The target was a putative iron-only hydrogenase system regulator from Bacillota, or possibly one domain of it. The surface facing the antibody posed a mixed chemical problem. Greasy side chains from valine, leucine, isoleucine and proline lay among several positively charged arginines, a glutamate and polar asparagines. A binder therefore had to bury hydrophobic surface while also answering charges and satisfying polar groups. The binder was an antibody Fv, one heavy-chain and one light-chain variable domain, numbered sequentially along each chain. All structures and all effects on binding reported here were computed; none was measured in an experiment.

Target sequence: MKNVAIMAIIVENRDSVEKINSILHEYREFIIGRMGLPYNEKNISIISIILDAPKDKIDELSAKIGEIQHVKSNTLY

Starting antibody: VH: QVQLVQSGAEVKKPGSSVKVSCKASGGTSGIGDISWVRQAPGQGLEWMGGIDDLFGIANYAQKFQGRVTITADESTSTAYMELSSLRSEDTAVYYCARENWILNASDFWGQGTLVTVSS VL: DIQMTQSPSSLSASVGDRVTITCRASQSISNYLNWYQQKPGKAPKLLIYAASILQSGVPSRFSGSGSGTDFTLTISSLQPEDFATYYCQQTYGLPFTFGQGTKVEIK

Predicted structure:
């Protein structure tokens, strides 16, 4: 059963952007929306991903993103 | 390191079409979003259009609407730009560039493809 | 279309000079403004994105500022390798548009 979820990702080290893109590419079939916003005042990049996927795939993606240094994420189901 | 390698220079007659390829390698993000930008001799940069890797949706500058078609083949990590009804004003170097949706900028560029339209 | 106007069209400066290039948008583009460097016969290279954020590998003598309609690229101490043409680009709205370019020549 697929779920709709919103994943928020805060990138505190912009060197991680390519790694994040690589991981998101693996899950591209489940991504139905995305937005990126560099936020200079805090020296961060803000990413929002809208997912429509089985819960185990959403959790798998969340875990992979969570392994990246200087990256924070949270998912709303 | 992401690299974009474009097809070689072309000489075309007015009224014909040209199709330029742009192959992405060295990354793990697939081809990515690709923009096409041209530069006529001695002139500035002109955005022609681009394609969204995730959704496969192409967008075109109004000036080129109806003459340009931008496509991508994920299996070969290659994007294409086809410009039809060529005229001498279309003589330019054509660049592909990866549009990084997180940065909202073109962070990697192909080497450029010179297209010469001779009367 | 959002029009981007650069000033000046060209300039000459000496090594060590502070160089300032301006870019004005025909409507507010927030901070969706990028700067590119292009040397003769080469593809453009991204210097700055989101008006003020330095791309990885770009020397710290380059900086960007501005928001809304008025933007500035500054080279704090011009070096011989900075001889190039500089372009601003907005990515606020389609079609993405470039300024006409500023050629920087070293005296």
């Amino acid at each position: 059963m697929k779920n709709v979820a919103i994943m928020a990702i805060i990138v505190e080290n912009r060197d991680s952007v390519e790694k994040i893109n690589s991981i998101l590419h693996e899950y591209r079939e489940f991504i139905i929306g995305r937005m990126g916003l560099p936020y200079n005042e805090k020296n961060i990049s803000i990413i929002s991903i809208i997912l429509d996927a089985p819960k185990d795939k959403i959790d798998e993606l969340s875990a992979k993103i969570g392994e990246i240094q200087h990256v924070k994420s949270n998912t709303l189901y | 390191q992401v690299q974009l390698v474009q097809s070689g220079a072309e000489v075309k007659k007015p009224g014909s079409s040209v199709k330029v390829s742009c192959k992405a390698s060295g990354g793990t993000s697939g081809i990515g979003d690709i923009s096409w930008v041209r530069q006529a001799p001695g002139q500035g940069l002109e955005w022609m259009g681009g394609i969204d890797d995730l959704f496969g949706i192409a967008n075109y500058a109004q000036k080129f609407q109806g003459r340009v078609t931008i496509t991508a083949d994920e299996s070969t990590s290659t994007a294409y730009m086809e410009l039809s009804s060529l005229r001498s004003e279309d003589t330019a170097v054509y660049y592909c560039a990866r549009e990084n949706w997180i940065l909202n900028a073109s962070d990697f560029w192909g080497q450029g493809t010179l297209v010469t339209v001779s009367s | 279309d959002i029009q981007m106007t650069q000033s000046p069209s060209s300039l000459s400066a000496s090594v060590g000079d502070r160089v300032t290039i301006t870019c004005r948008a025909s409507q507010s583009i927030s901070n969706y403004l990028n700067w590119y460097q292009q040397k003769p016969g080469k593809a453009p290279k991204l210097l700055i994105y989101a008006a003020s954020i330095l791309q990885s590998g770009v020397p710290s003598r380059f900086s960007g500022s501005g928001s809304g309609t008025d933007f500035t690229l500054t080279i704090s101490s011009l070096q011989p390798e900075d001889f190039a043409t500089y372009y601003c680009q907005q990515t606020y709205g389609l079609p993405f548009t470039f300024g006409q370019g500023t050629k920087v020549e070293i005296k």

In the starting model, heavy-chain Trp101 sat on target Leu24, Arg34, Met35, Gly36, Ile47 and Ile49, and hydrogen-bonded to target Asn21. Heavy-chain Asp33 and Asp52 formed salt bridges with target Arg34, and heavy-chain Arg98 paired with target Glu18. The light chain covered target Pro38 and Asn40. Each mutant below was compared with the parent sequence, meaning the best design at that point.

## Mutant 1: heavy-chain T28S

This mutant carried T28S in CDR-H1. The short version for T28S: binding was predicted to stay about the same, so the parent sequence was kept. Thr28 had rested against target Ser22; Ser28 hydrogen-bonded to it instead. Light-chain Tyr32 also came to rest on target Leu37. The two residues share a hydroxyl and differ by one methyl group, which probably explains the small effect.

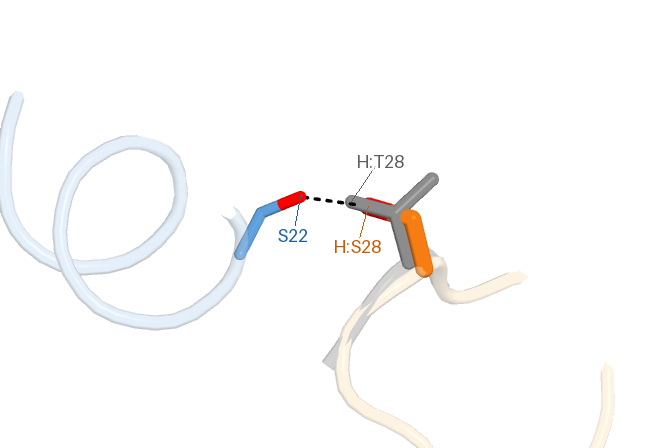
Heavy-chain T28S beside target Ser22, with the old side chain in gray, the new one in orange and the target residue in blue. Only one of the repeated predictions is pictured each time, with dashes for its possible hydrogen bonds; a bond that most other predictions lack is treated as absent in the text.

## Mutant 2: light-chain S52D

The mutation S52D lay in CDR-L2. Relative to the parent sequence, S52D was predicted to make the interaction with the target stronger, and it was carried forward. Ser52 had hydrogen-bonded to target Asn40. Asp52 kept that bond and also made packing contact with Asn40, while light-chain Tyr32 gained contact with target Leu37. The added contact was a plausible source of the gain.

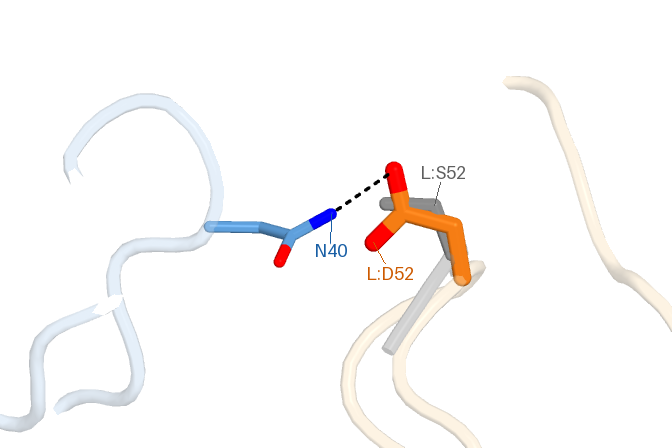
Light-chain S52D beside target Asn40.

## Mutant 3: heavy-chain N100A with light-chain Y32H

Two mutations were made together: N100A in CDR-H3 and Y32H in CDR-L1. The paired substitution was predicted to reduce affinity for the target by a large margin, and the parent sequence was kept. Asn100 had hydrogen-bonded to target Glu18, and Tyr32 had covered target Leu37. The model gave no trustworthy placement for the mutant, so its new contacts could not be read. Alanine cannot make the asparagine's side-chain hydrogen bond, but the pair did not show which mutation did the harm.

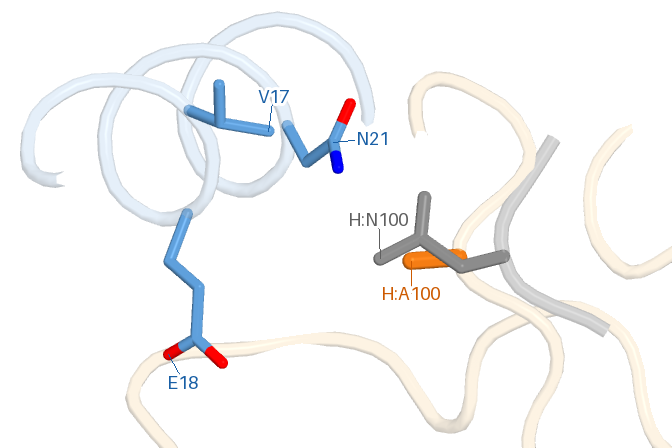
Heavy-chain N100A beside target Val17, Glu18 and Asn21.

## Mutant 4: light-chain D52K

This mutant replaced the newly adopted Asp52 in CDR-L2 with lysine. The interaction between the target and the D52K variant was predicted to suffer, and Asp52 was retained. Lys52 still lay against target Asn40 but no longer hydrogen-bonded to it. Light-chain Tyr49 gained a hydrogen bond to target Arg14, which evidently did not compensate. Loss of the polar link to Asn40 was the likeliest reason.

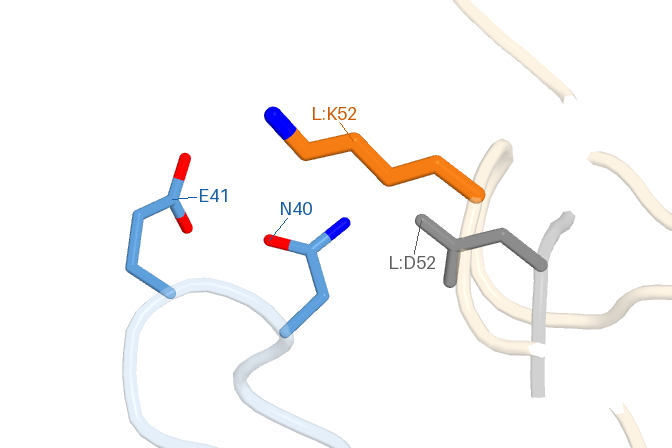
Light-chain D52K beside target Asn40 and Glu41.

## Mutant 5: heavy-chain I31F with heavy-chain N104K

I31F in CDR-H1 was combined with N104K in CDR-H3. For this double variant, the predicted strength of binding grew, and both mutations were carried forward. Ile31 had made no lasting contact. Phe31 settled against target Leu24, His25, Arg28, Ile31 and Arg34, and its backbone hydrogen-bonded to target Asn21. Asn104 had hydrogen-bonded to the backbone of target Gly36; Lys104 instead lay along target Leu37. A few contacts elsewhere were lost, including that between heavy-chain Thr28 and target Ser22. The broad surface covered by the phenylalanine may have driven the gain, although the pair did not separate the two contributions.

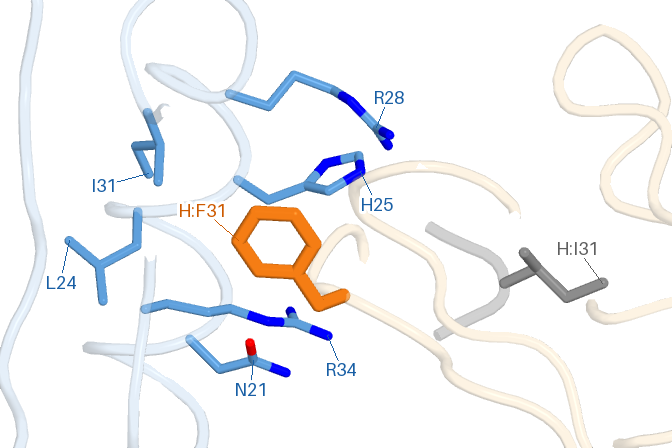
Heavy-chain I31F beside target Asn21, Leu24, His25, Arg28, Ile31 and Arg34, with the old binder laid onto the new pose.

## Mutant 6: heavy-chain F31H

The new Phe31 in CDR-H1 was replaced by histidine. Annotation for F31H: strongly affinity-reducing, by prediction; Phe31 stayed in the parent sequence. His31 lost the entire set of contacts made by Phe31, from target Asn21 to Arg34, and formed no lasting ones of its own. Heavy-chain Leu54 regained contact with target Arg28, a small return. Histidine is more polar than phenylalanine, so it was probably a poorer match for this partly greasy surface.

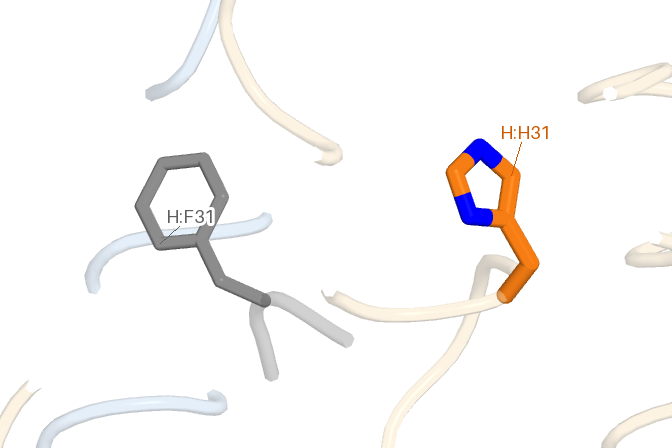
Heavy-chain F31H, with the old binder laid onto the new pose and no target residue close enough to be drawn.

## Mutant 7: heavy-chain D52S

This mutant changed Asp52 in CDR-H2 to serine. The short version for D52S: much worse binding was predicted, and Asp52 was kept. Both residues made only marginal contact with target Arg34 in these models. Elsewhere, heavy-chain Phe31 lost its backbone hydrogen bond to target Asn21 and its contact with Leu24, whereas heavy-chain Leu54, Phe55 and Glu74 gained contacts. Removing a negative charge near Arg34 was a possible cause, but the local contacts alone did not account for so large a loss.

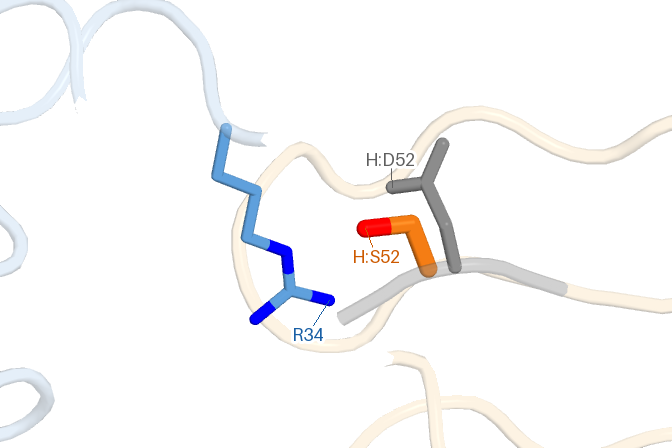
Heavy-chain D52S beside target Arg34.

## Mutant 8: heavy-chain F31Y with heavy-chain W101L

F31Y in CDR-H1 was paired with W101L in CDR-H3. Relative to the parent sequence, the pair was predicted to make the interaction with the target far weaker, and neither mutation was kept. Phe31 and Trp101 had together covered much of the target surface around Leu24 and Arg34, and Trp101 had also hydrogen-bonded to target Asn21. The mutant's placement was too uncertain for its contacts to be interpreted. Leucine lacks the tryptophan's ring system and its hydrogen-bonding group, a likely handicap, but the share due to F31Y remained unknown.

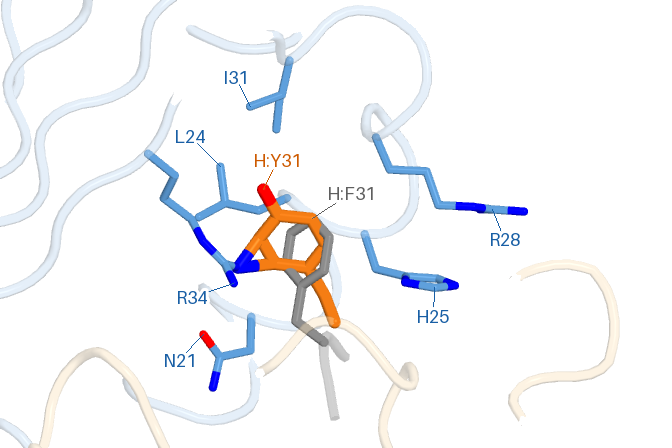
Heavy-chain F31Y beside target Asn21, Leu24, His25, Arg28, Ile31 and Arg34.

## Mutant 9: heavy-chain G32V with heavy-chain F55R

G32V in CDR-H1 was tested alongside F55R in CDR-H2. The double substitution was predicted to enhance affinity for the target, and both mutations entered the parent sequence. Position 32 made no lasting target contact before or after. Phe55 had rested on target Ile32, whereas the Arg55 side chain hydrogen-bonded to that residue's backbone. Heavy-chain Phe31 lost its contact with target Arg34. The new polar bond may have helped, but the contribution of G32V could not be separated.

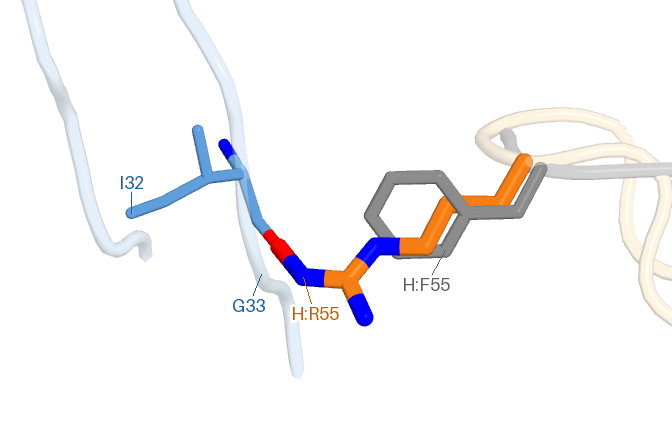
Heavy-chain F55R beside target Ile32 and Gly33.

## Mutant 10: heavy-chain D33H with light-chain Y49G

D33H in CDR-H1 was joined by Y49G in the light-chain framework. The interaction between the target and this double variant was predicted to suffer badly, and the parent sequence stood. Asp33 had formed a salt bridge with target Arg34, and Tyr49 had lain against target Arg14; neither replacement made a lasting contact. Heavy-chain Asp52 picked up a salt bridge with Arg34, but heavy-chain Asp53 lost one with target Arg28. Loss of the negative charge at position 33 was a probable contributor, though not an isolated one.

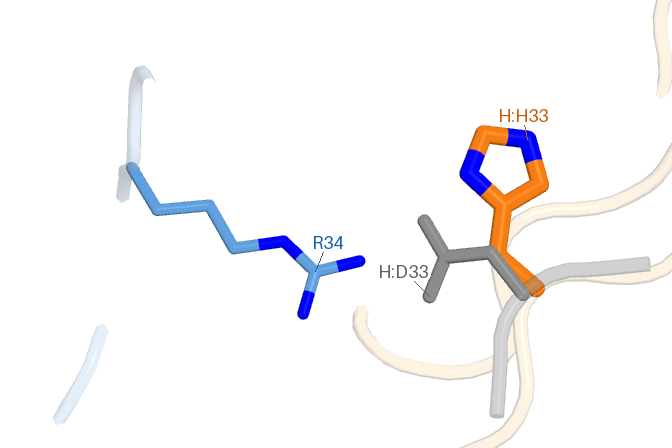
Heavy-chain D33H beside target Arg34.

## Mutant 11: heavy-chain T28S

T28S in CDR-H1 was tested again, now in the altered parent sequence. For the T28S variant, the predicted strength of binding persisted essentially unchanged, and Thr28 was retained. Neither Thr28 nor Ser28 kept a lasting target contact in this setting, in line with the flat result. Heavy-chain Asp52 gained a salt bridge with target Arg34, without a clear predicted benefit.

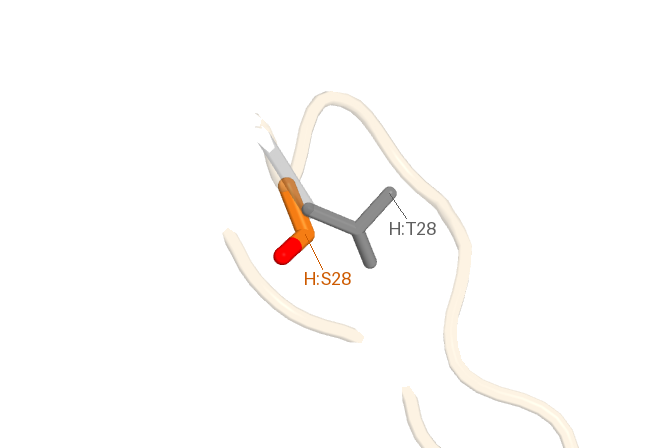
Heavy-chain T28S in the later parent sequence, with no target residue close enough to be drawn.

## Mutant 12: heavy-chain G30A with heavy-chain F31I

Two neighbors in CDR-H1 were changed, G30A and F31I. Annotation for the pair: strongly affinity-reducing, as modelled; both original residues were kept. Gly30 had only grazed target Asn21, Ser22 and His25, and Ala30 made no lasting contact. Phe31 had covered Asn21, Leu24, His25 and Arg28, whereas Ile31 merely brushed His25. The smaller, non-aromatic side chain probably covered too little surface, although G30A may also have contributed.

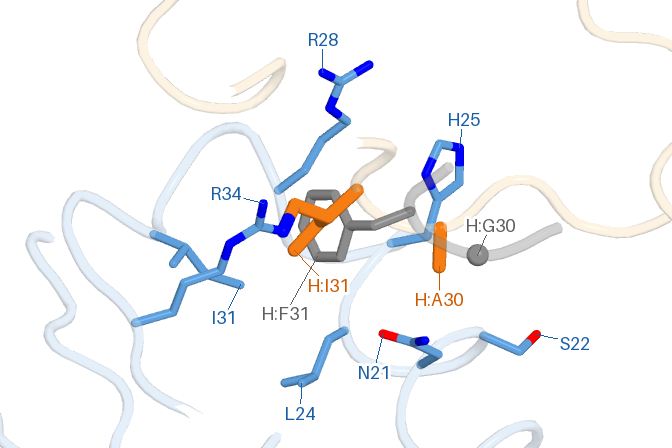
Heavy-chain G30A and F31I beside target Asn21, Ser22, Leu24, His25, Arg28, Ile31 and Arg34.

## Mutant 13: heavy-chain R55Y with heavy-chain W101F

R55Y in CDR-H2 was combined with W101F in CDR-H3. The short version for this pair: worse binding was predicted, and the parent sequence was kept. Tyr55 preserved the hydrogen bond to the backbone of target Ile32 and added contact with that residue. Phe101, however, touched only target Arg34 and Met35, losing Trp101's hydrogen bond to Asn21 and its contacts with Leu24, Gly36 and Ile47. The smaller ring at position 101 was the likelier weakness, but the mutations were not tested apart.

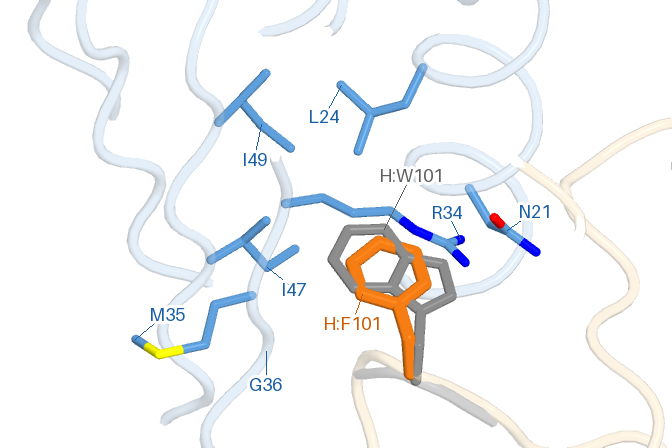
Heavy-chain W101F beside target Asn21, Leu24, Arg34, Met35, Gly36, Ile47 and Ile49.

## Mutant 14: heavy-chain D33K

Asp33 in CDR-H1 was changed to lysine, this time alone. Relative to the parent sequence, D33K was predicted to make the interaction with the target much weaker, and Asp33 was kept. The salt bridge between Asp33 and target Arg34 gave way to a marginal contact from Lys33. Heavy-chain Asp52 formed a salt bridge with Arg34, but this did not rescue the prediction. Placing a positive charge near an arginine probably caused repulsion where there had been attraction.

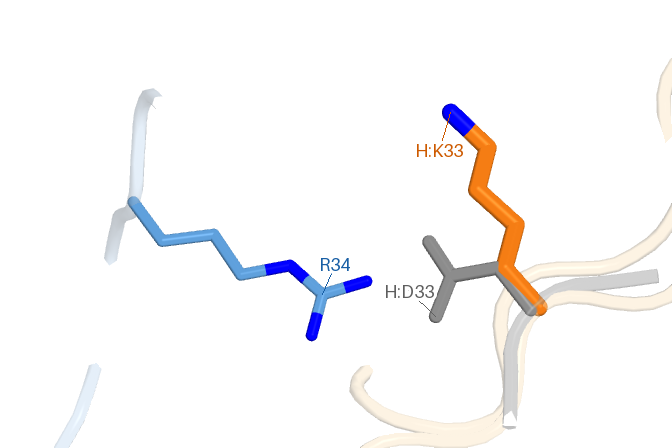
Heavy-chain D33K beside target Arg34.

## Mutant 15: heavy-chain S29F

This mutant placed phenylalanine at position 29 of CDR-H1. The S29F substitution was predicted to be roughly neutral with respect to affinity for the target, and Ser29 was retained. Ser29 had hydrogen-bonded to target Ser22 through its side chain and to target His25 through its backbone. Phe29 kept only the backbone bond, while heavy-chain Asp52 gained a salt bridge with target Arg34. That gain may have offset the lost hydroxyl contact.

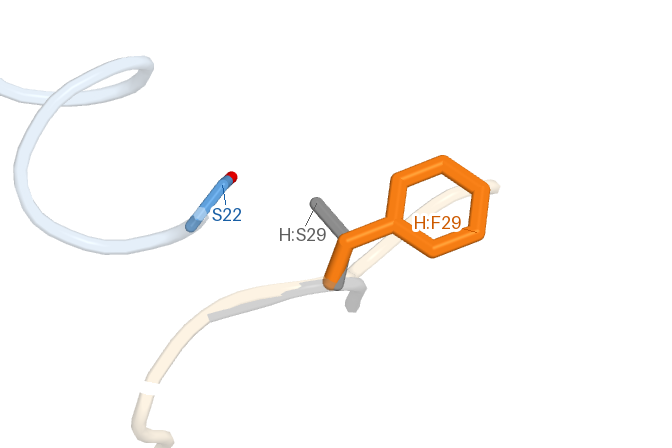
Heavy-chain S29F beside target Ser22.

## Mutant 16: heavy-chain G30N

Gly30 in CDR-H1 was replaced by asparagine. The interaction between the target and the G30N variant was predicted to suffer severely, and Gly30 was kept. Asn30 gained contact with target His25, but heavy-chain Ser29 lost its hydrogen bonds to target Ser22 and His25, and heavy-chain Phe31 lost its backbone bond to target Asn21. The added side-chain bulk probably disturbed these neighboring contacts.

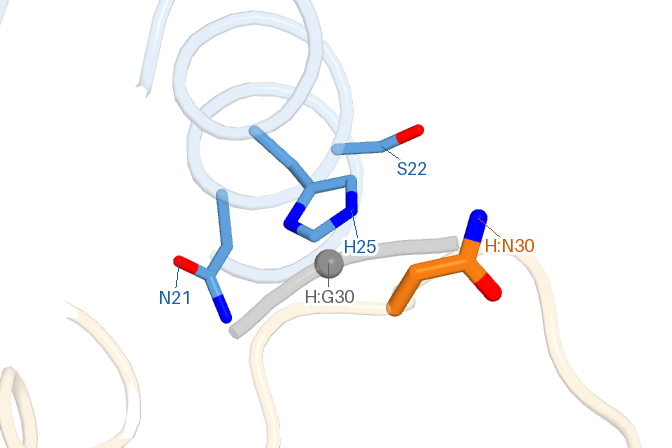
Heavy-chain G30N beside target Asn21, Ser22 and His25.

## Mutant 17: heavy-chain N100R

Asn100 in CDR-H3 was changed to arginine. For the N100R variant, the predicted strength of binding shrank greatly, and Asn100 was retained. Asn100 had only lightly touched target Val17 and Glu18, whereas Arg100 formed a salt bridge with Glu18. The listed contacts therefore did not explain the loss; an apparently favorable charge pair was not enough.

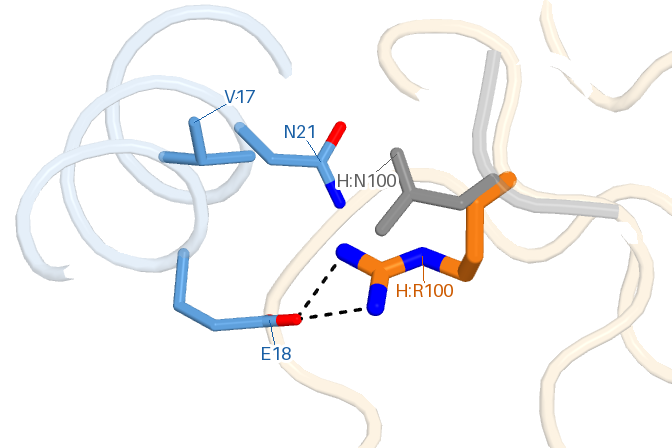
Heavy-chain N100R beside target Val17, Glu18 and Asn21.

## Mutant 18: light-chain D52S

Asp52 in CDR-L2 was returned to serine. Annotation for D52S: affinity-enhancing, by prediction, and the mutation was adopted. Asp52 had by then only rested against target Asn40, whereas Ser52 hydrogen-bonded to it. The backbone of light-chain Leu54 also gained a hydrogen bond to target Arg14. The recovered polar bond was a plausible reason. Aspartate had been favored earlier, before the heavy chain changed, so the preference appeared to depend on context.

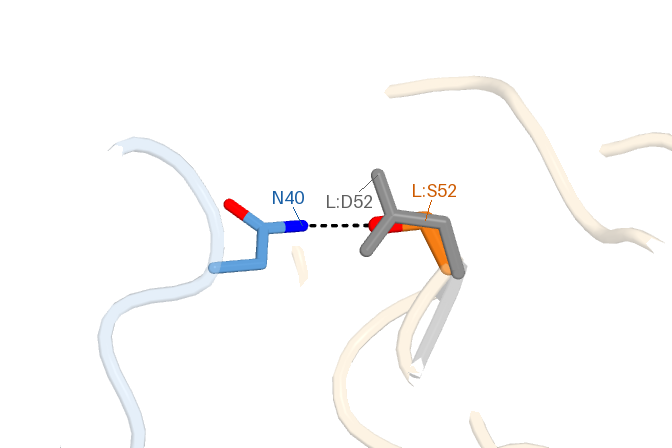
Light-chain D52S beside target Asn40.

## Best design and what the site favored

The best design was the one reached with D52S, predicted to bind far better than the starting antibody. It differed from that antibody at heavy-chain Phe31, Val32, Arg55 and Lys104; light-chain position 52 was serine again.

Final antibody: VH: QVQLVQSGAEVKKPGSSVKVSCKASGGTSGFVDISWVRQAPGQGLEWMGGIDDLRGIANYAQKFQGRVTITADESTSTAYMELSSLRSEDTAVYYCARENWILKASDFWGQGTLVTVSS VL: DIQMTQSPSSLSASVGDRVTITCRASQSISNYLNWYQQKPGKAPKLLIYAASILQSGVPSRFSGSGSGTDFTLTISSLQPEDFATYYCQQTYGLPFTFGQGTKVEIK

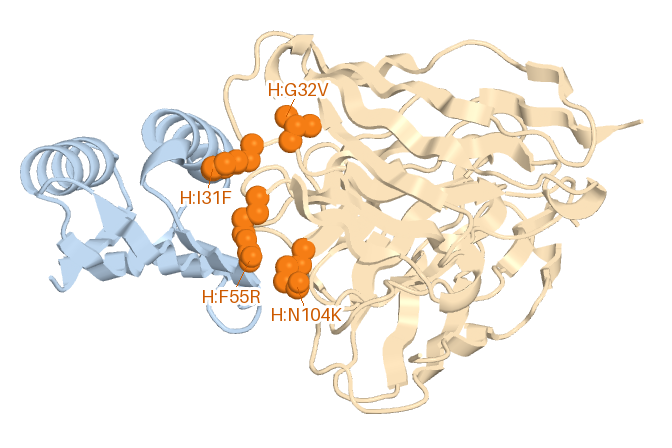
The whole final complex, with the target in pale blue, the binder in pale orange and the side chains that differ from the start shown as orange spheres.

The predictions favored a large aromatic anchor at heavy-chain position 31, set against target Leu24, His25 and Arg28. Phenylalanine served there; histidine alone was much worse, while tyrosine and isoleucine failed only in combination with other mutations. Trp101 in the same chain appeared to be a second anchor, joining broad hydrophobic contact to a hydrogen bond with target Asn21. Its leucine and phenylalanine replacements also came with partners, so its importance was likely rather than proven within the model.

Near target Arg34, the predictions favored negative charge. Heavy-chain Asp33 should be kept and lysine avoided there, and Asp52 should not be exchanged for serine. Gly30 was best left without a side chain, since asparagine was strongly disfavored. Asn100 was also best kept: arginine was much worse despite its salt bridge with target Glu18. Positions 28 and 29 were more tolerant of the changes tried.

At heavy-chain position 55, a side chain able to hydrogen-bond to the backbone of target Ile32 looked useful, though every test there was paired. On the light chain, position 52 called for a small polar residue that could reach target Asn40; lysine was disfavored, and the choice between serine and aspartate depended on the rest of the antibody. Overall, the predictions favored broad aromatic cover over the greasy patches, acidic groups facing the arginines, and caution toward any new charge judged by a single contact.